The target is a PEGA domain-containing protein from Sorangium cellulosum.

Target sequence: MLPEDLPLATGHKVPEGHGMLEVIAGSGDTLFVDGRKVGTGSVKLPLAPKDGAYEIRAKLRDEERVRFALVKAGRLTRLRIAPPWRR

Starting nanobody (VHH), with both chains numbered sequentially as shown: DVQLVESGGGSVQAGGSLRLSCAASGKTDDILIMGWFRQAPGKEREGVAAGFIGLPSTYYADSVKGRFTVSLDNAENTVYLQMNSLKPEDTALYYCAAKRFTPVVDVFGGDYNYWGQGTQVTVSS

Modelled complex:
């Protein structure tokens, strides 16, 4: 699925100049952002915008799914990553 | 079973500088964020600065922006706080803290898993 560009929900704190990246994957997926492990299943992270997109990787056993998402200040970028058996 | 060891605190006159260090040891491979908190007498503990391990994003309290710089050394699992243009209001016990992976990341939330013993910073006018 393509990333969604959404307004920030009420109650979410984002430092000035940062946006929020939300990655929603399967509960068994290990999640990586720009090669750095950030959690499992789903995660919501405040990140600074950068030149170009963040690389998001969801890994389950030997299966990996790679997506790219732009982070924009004051915005929520939501990315849903389907399980490998549904692609 | 992560240990955090702080150093670099001390006394300095207003306008001066100090550099705090915090080394993490133990099972550190699921640490997501390292950062600094401080508590002055009679006040609640507050977040000062923090950063992601392995990502370039860094975060600051408004009261320290432009004066303090947090940096991380991924190879040594060490976080630093460079404190410039110090003011008497910066006087506090400074704590290093580390947060493991969590589904919703609040950078200065109170849910940090590991805490150092604290190092005193005293700024005299």
């Amino acid at each position: 699925m393509l990333p969604e560009d959404l307004p920030l929900a009420t109650g979410h704190k984002v430092p000035e100049g940062h946006g929020m990246l939300e990655v929603i994957a399967g509960s068994g997926d290990t999640l990586f952002v720009d090669g750095r492990k950030v959690g499992t299943g789903s995660v919501k992270l405040p990140l600074a915008p950068k030149d170009g997109a963040y690389e998001i990787r969801a890994k389950l056993r030997d299966e990996e799914r790679v997506r790219f998402a732009l982070v924009k200040a004051g915005r929520l970028t939501r990315l849903r990553i389907a399980p490998p058996w549904r692609r | 079973d992560v240990q955090l060891v702080e150093s670099g605190g001390g006394s300095v006159q207003a306008g001066g500088s100090l550099r705090l260090s915090c080394a993490a040891s133990g099972k550190t491979d699921d640490i997501l964020i390292m950062g600094w908190f401080r508590q002055a007498p009679g006040k609640e503990r507050e977040g000062v600065a923090a950063g992601f391990i392995g990502l370039p994003s860094t975060y600051y309290a408004d009261s320290v922006k432009g004066r303090f710089t947090v940096s991380l050394d991924n190879a040594e699992n060490t976080v630093y706080l460079q404190m410039n243009s110090l003011k008497p209001e910066d006087t506090a016990l400074y704590y290093c803290a580390a947060k493991r992976f969590t589904p919703v990341v609040d950078v200065f939330g109170g849910d940090y898993n590991y805490w150092g013993q604290g190092t005193q910073v005293t700024v005299s006018s």

All structures here are computed models, so every effect on binding is a prediction rather than a measurement.

## Variant 1: I53R/F101W

Binder I53 in CDR2 lies against target R36 and hydrogen-bonds to it through its backbone, while F101 in CDR3 covers target K37, V38 and G39. Mutating both is predicted to weaken binding, so the starting nanobody remains the template. No reliable pose emerges. Arginine may repel target R36, or tryptophan may be too bulky.

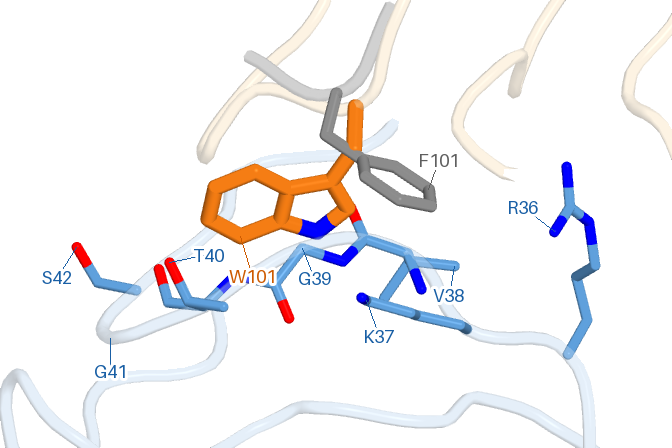
F101W laid onto the template's pose, with the old side chain gray, the new one orange and target residues R36 to S42 blue. Dashes in these pictures mark polar contacts in a single prediction; the text follows the consensus of the predictions, so the two can differ.

## Variant 2: P103K

In CDR3, binder P103 shares a backbone hydrogen bond with target K44. Lysine here is predicted to strengthen binding, and this variant becomes the template. K103 makes the same bond, so the contacts do not explain the gain. Removing proline's ring may let the loop settle more easily along the target strand.

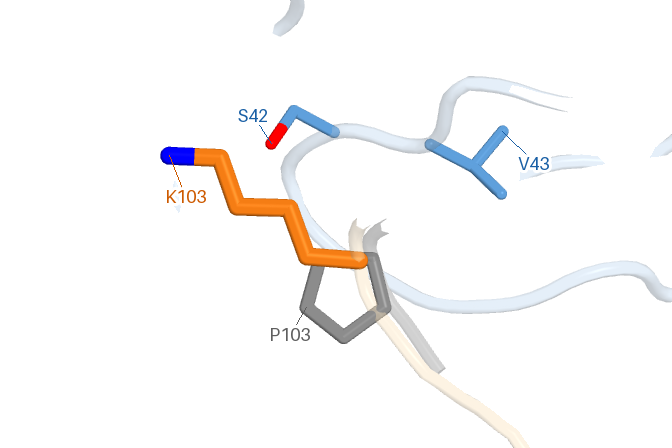
P103K beside target S42 and V43.

## Variant 3: G54N

Binder G54 in CDR2 only grazes target R36. Asparagine is predicted to weaken binding sharply and is dropped. The model cannot place this variant with confidence. Glycine allows backbone angles that other residues find costly, and the loop may depend on that freedom.

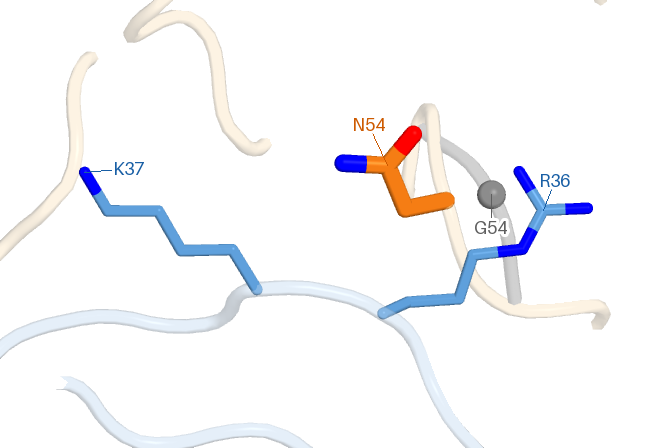
G54N near target R36 and K37.

## Variant 4: L32M/G54S

Binder L32 in CDR1 rests on target V38, and G54 brushes target R36. Predicted binding is much weaker with both mutated, and the template stays. There is no dependable pose to inspect. Losing glycine again is a plausible cause, although the more flexible methionine could also contribute.

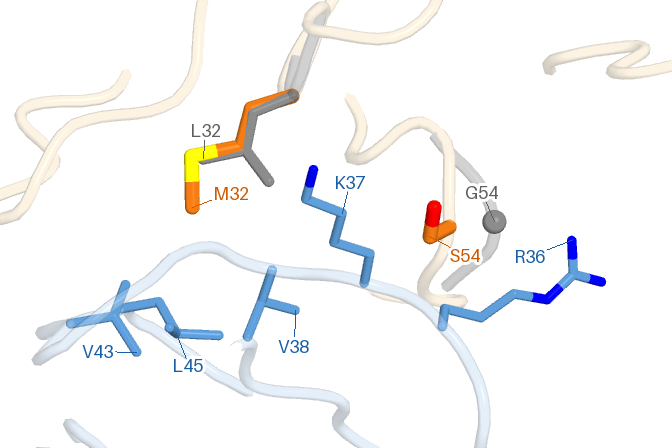
L32M/G54S with target R36, K37, V38, V43 and L45.

## Variant 5: S57N/F101L

In the template, CDR2 residue S57 lightly touches target L47, A48 and Y54, while binder F101 spans target K37 to G39. The pair is predicted to weaken binding greatly and is discarded. The binding geometry is uncertain. Leucine may fit the strand less well than a flat ring, but its effect cannot be separated from asparagine's.

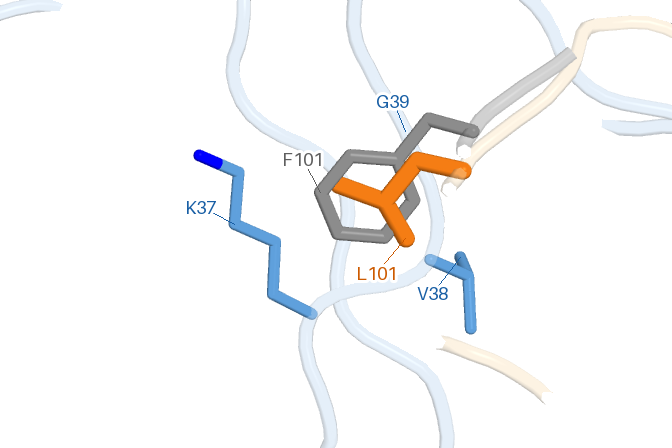
F101L against target K37, V38 and G39.

## Variant 6: V105I

Binder V105 in CDR3 pairs its backbone with that of target K44 and nestles against target L45 and P46. Isoleucine is predicted to weaken binding severely, so valine stays. No trustworthy pose is found. The site may be so snug that an added carbon disrupts the backbone pairing.

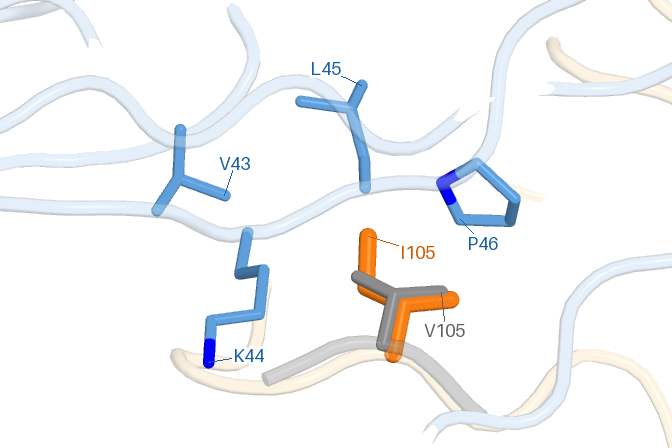
V105I alongside target V43 to P46.

## Variant 7: S57T/F101M

Binder S57 again starts from marginal contact with target L47, A48 and Y54, and F101 from packing along target K37 to G39. These mutations are predicted to strengthen binding, and both join P103K in the template.

T57 hydrogen-bonds to target H18 and the backbone of target A48, while M101 keeps contact with target K37 and V38. Binder F52 now reaches target V38, and binder V107 meets target P15. Threonine's branching may position its hydroxyl better, and methionine may mold to the strand, but neither is tested alone.

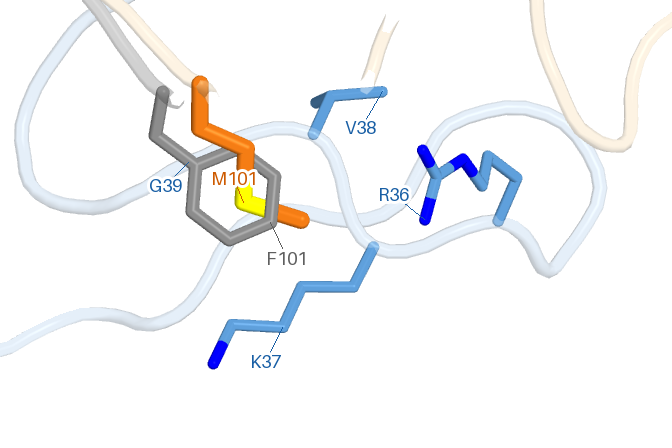
F101M along target R36 to G39.

## Variant 8: F52V/L55E/T57E

In CDR2, F52 contacts target V38, L45 and L47, L55 leans on target V33 and R36, and T57 hydrogen-bonds to target H18 and A48. Replacing all three is predicted to weaken binding drastically, leaving the template unchanged. The complex is not reliably modeled. Burying charged glutamates against this largely nonpolar patch is probably costly, and valine may leave a gap.

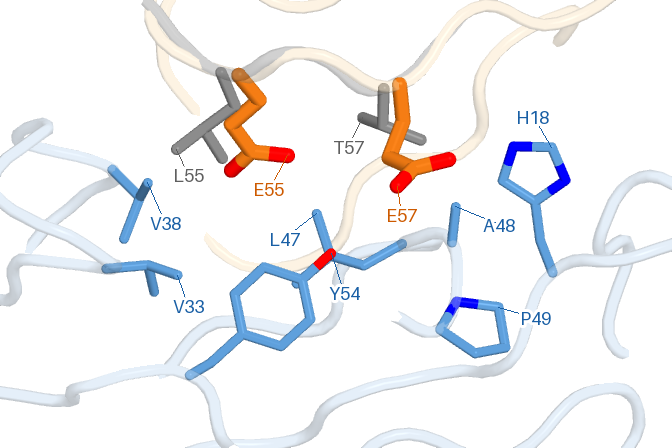
L55E/T57E laid onto the template's pose, near target H18, V33, V38, L47 and A48.

## Variant 9: F52I/I53L/V104T

Binder F52 sits against target V38, L45 and L47, the I53 backbone bonds to target R36, and V104 in CDR3 contacts target K44. Together the mutations are predicted to strengthen binding greatly, and all three enter the template.

The new residues make only faint contact: I52 with target L45 and P46, L53 with target R36, and T104 with target K44. The gains lie elsewhere, as binder L32 meets target R36, L55 reaches target L47, and P56 pairs its backbone with that of target A48. Binder T57 gives up its bonds to target H18 and A48, and Y59 leaves target H18. This suggests that CDR2 settles into a better overall fit.

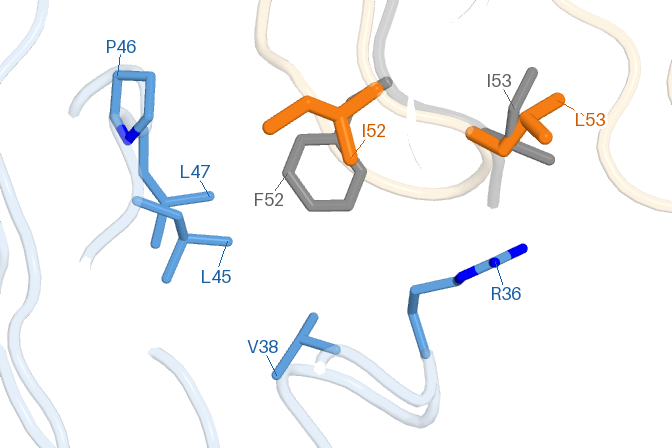
F52I/I53L with target R36, V38, L45, P46 and L47.

## Variant 10: I52Y/L53Q/F108Y

Binder I52 skims target L45 and P46, L53 skims target R36, and F108 in CDR3 lies across target K13, V14 and P15. Binding is predicted to weaken substantially, so none of the mutations is kept.

Y52 packs along target L45 to L47 and bonds to the target P46 backbone, Q53's backbone bonds to target R36, and Y108 keeps the old contacts. However, binder L32 loses target R36, L55 loses target L47, and P56 loses its bond to target A48. The added contacts may come at the price of displacing CDR2.

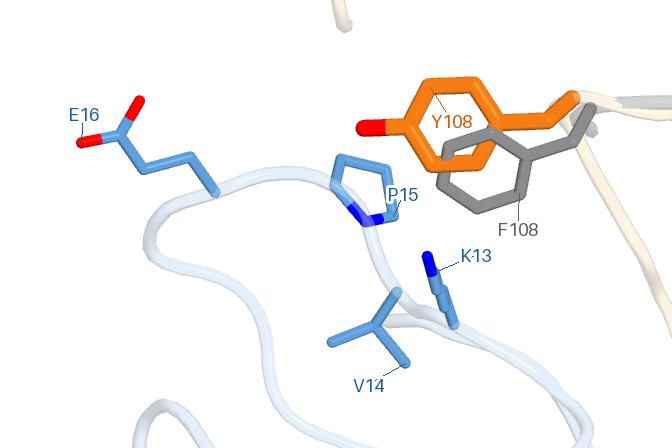
F108Y beside target K13 to E16.

## Variant 11: L53T/K103P

Binder L53 has little contact with target R36, and K103 pairs with the backbone of target K44. This combination is predicted to weaken binding strongly and is set aside.

T53 bonds to target R36 through both backbone and side chain, and P103 preserves the strand pairing. Yet binder L55 leaves target L47, and P56 leaves target A48 and Y54. Both a shifted CDR2 and the return of proline, disfavored in variant 2, may contribute.

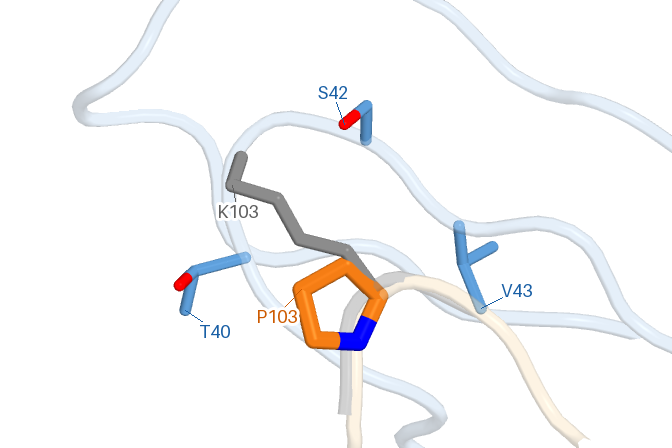
K103P near target T40, S42 and V43.

## Variant 12: G54E/T104V/F108Y

Binder G54 and T104 just reach target R36 and K44, respectively, while binder F108 covers target K13 to P15. The mutations are predicted to weaken binding, and the template holds.

E54 forms a salt bridge with target R36, V104 remains peripheral, and Y108 adds a hydrogen bond to the target V14 backbone. Meanwhile, binder L32 and framework N74 lose target R36, and V107 loses target P46. Glutamate may draw the arginine away from its existing partners.

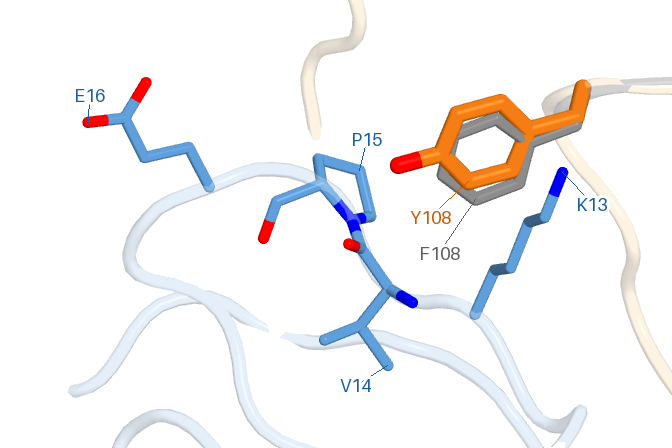
F108Y with target K13, V14, P15 and E16.

## Variant 13: G54D

Binder G54, at the fringe of target R36, is now mutated alone. Aspartate is predicted to weaken binding sharply, so glycine is retained. D54 packs against target R36 and forms a salt bridge, but binder L32 loses that arginine, P56 loses its bond to target A48, and V107 leaves target P15. Charge pairing apparently cannot repay the disturbance of replacing glycine.

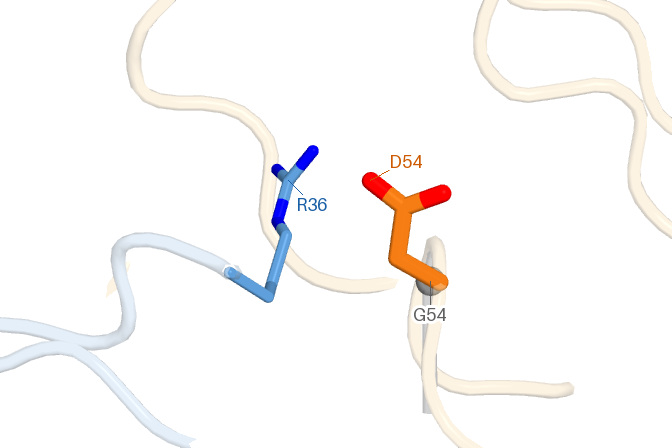
G54D next to target R36.

## Variant 14: L53I

Binder L53, in glancing contact with target R36, returns to its starting identity. The reversal is predicted to weaken binding greatly and is not adopted. I53 regains its packing and backbone bond to target R36, and I52 presses on target L45, but L32 loses target R36. This isolates leucine as important in the current template, perhaps because branching next to the backbone makes isoleucine shape the loop differently.

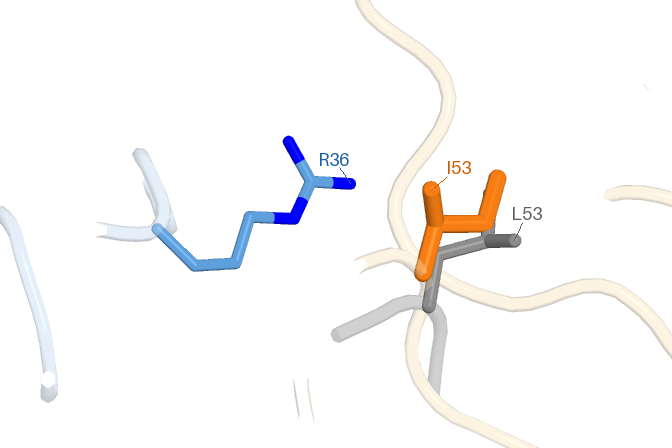
L53I beside target R36.

## Variant 15: V107Y

Binder V107 in CDR3 touches both P15 and P46 of the target. With tyrosine, predicted binding is far weaker, and the template keeps valine. Y107 retains only target P15, while binder L32, L55 and P56 lose their contacts with target R36, L47 and A48, respectively. The large ring may fit poorly between the prolines and shift the whole nanobody.

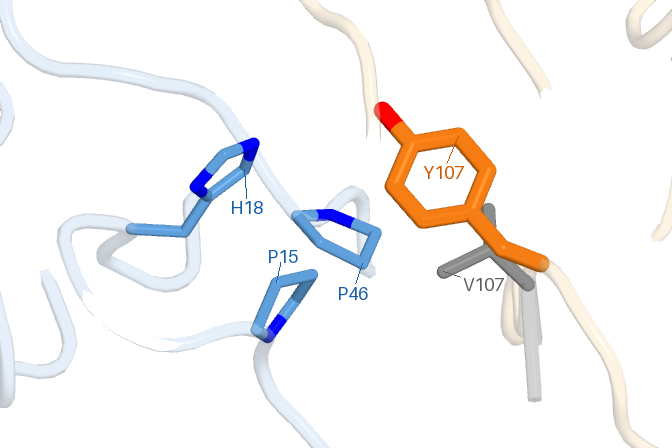
V107Y near target P15, H18 and P46.

## Variant 16: L55W/T58Q

Binder L55 fits among target V33, R36 and L47, and the backbone of T58, also in CDR2, bonds to target H18. The pair is predicted to weaken binding severely and is rejected. The model gives no convincing pose. Tryptophan may overfill the leucine's site, though glutamine could share the blame.

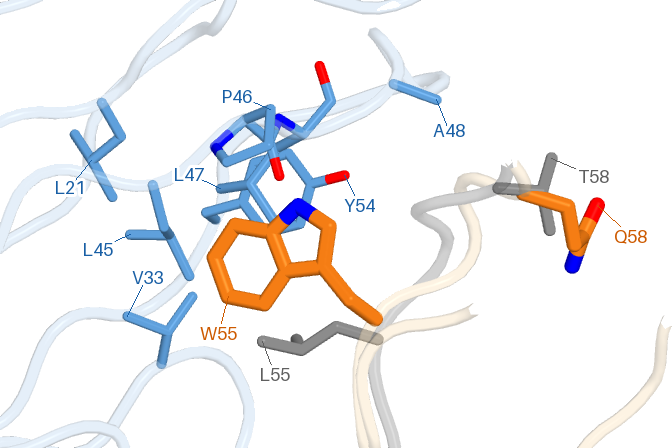
L55W/T58Q laid onto the template's pose, near target V33, L45, L47, A48 and Y54.

## The resulting design

The best design is variant 9, which carries F52I/I53L/S57T/F101M/P103K/V104T. Its interface is confidently modeled, and it is predicted to bind much more strongly than the starting nanobody.

Final sequence: DVQLVESGGGSVQAGGSLRLSCAASGKTDDILIMGWFRQAPGKEREGVAAGILGLPTTYYADSVKGRFTVSLDNAENTVYLQMNSLKPEDTALYYCAAKRMTKTVDVFGGDYNYWGQGTQVTVSS

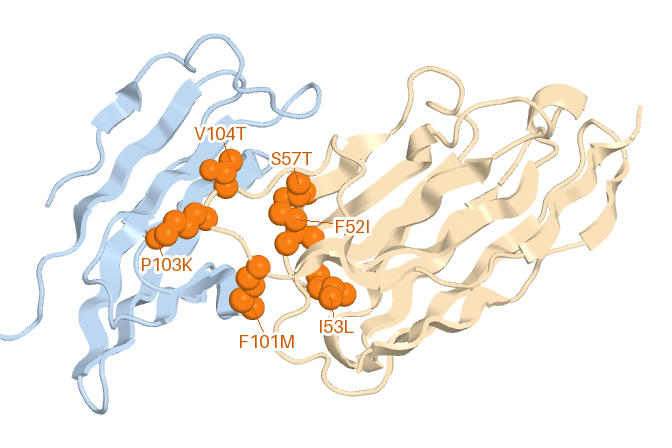
The whole final complex, with the target pale blue, the binder pale orange and side chains that differ from the start as orange spheres.

## What this target wants

The predictions favor backbone pairing supported by moderately sized nonpolar side chains. In CDR3, K103 and V105 pair with the backbone of target K44, with lysine preferred over proline at 103. Compact valines at 105 and 107 suit the surface around target P46, flexible M101 covers target K37 and V38, and aromatic F108 covers target K13 to P15.

In CDR2, the models favor L55 against target V33, R36 and L47, and P56 paired with the backbone of target A48. The small polar T57 bonds to the target P46 backbone, and T58's backbone bonds to target H18. Leucine at 53 and glycine at 54 matter despite scant contact, probably by shaping the loop. Binder I31, L32 and N74 hold target R36, and framework K65 supplies a positive charge for target E16.

The predictions argue against replacing binder G54, enlarging V105 or V107 and, on evidence from combined mutations only, putting charge or bulk at 55. A new hydrogen bond or salt bridge to target R36 is no sign of improvement when the surrounding contacts are lost.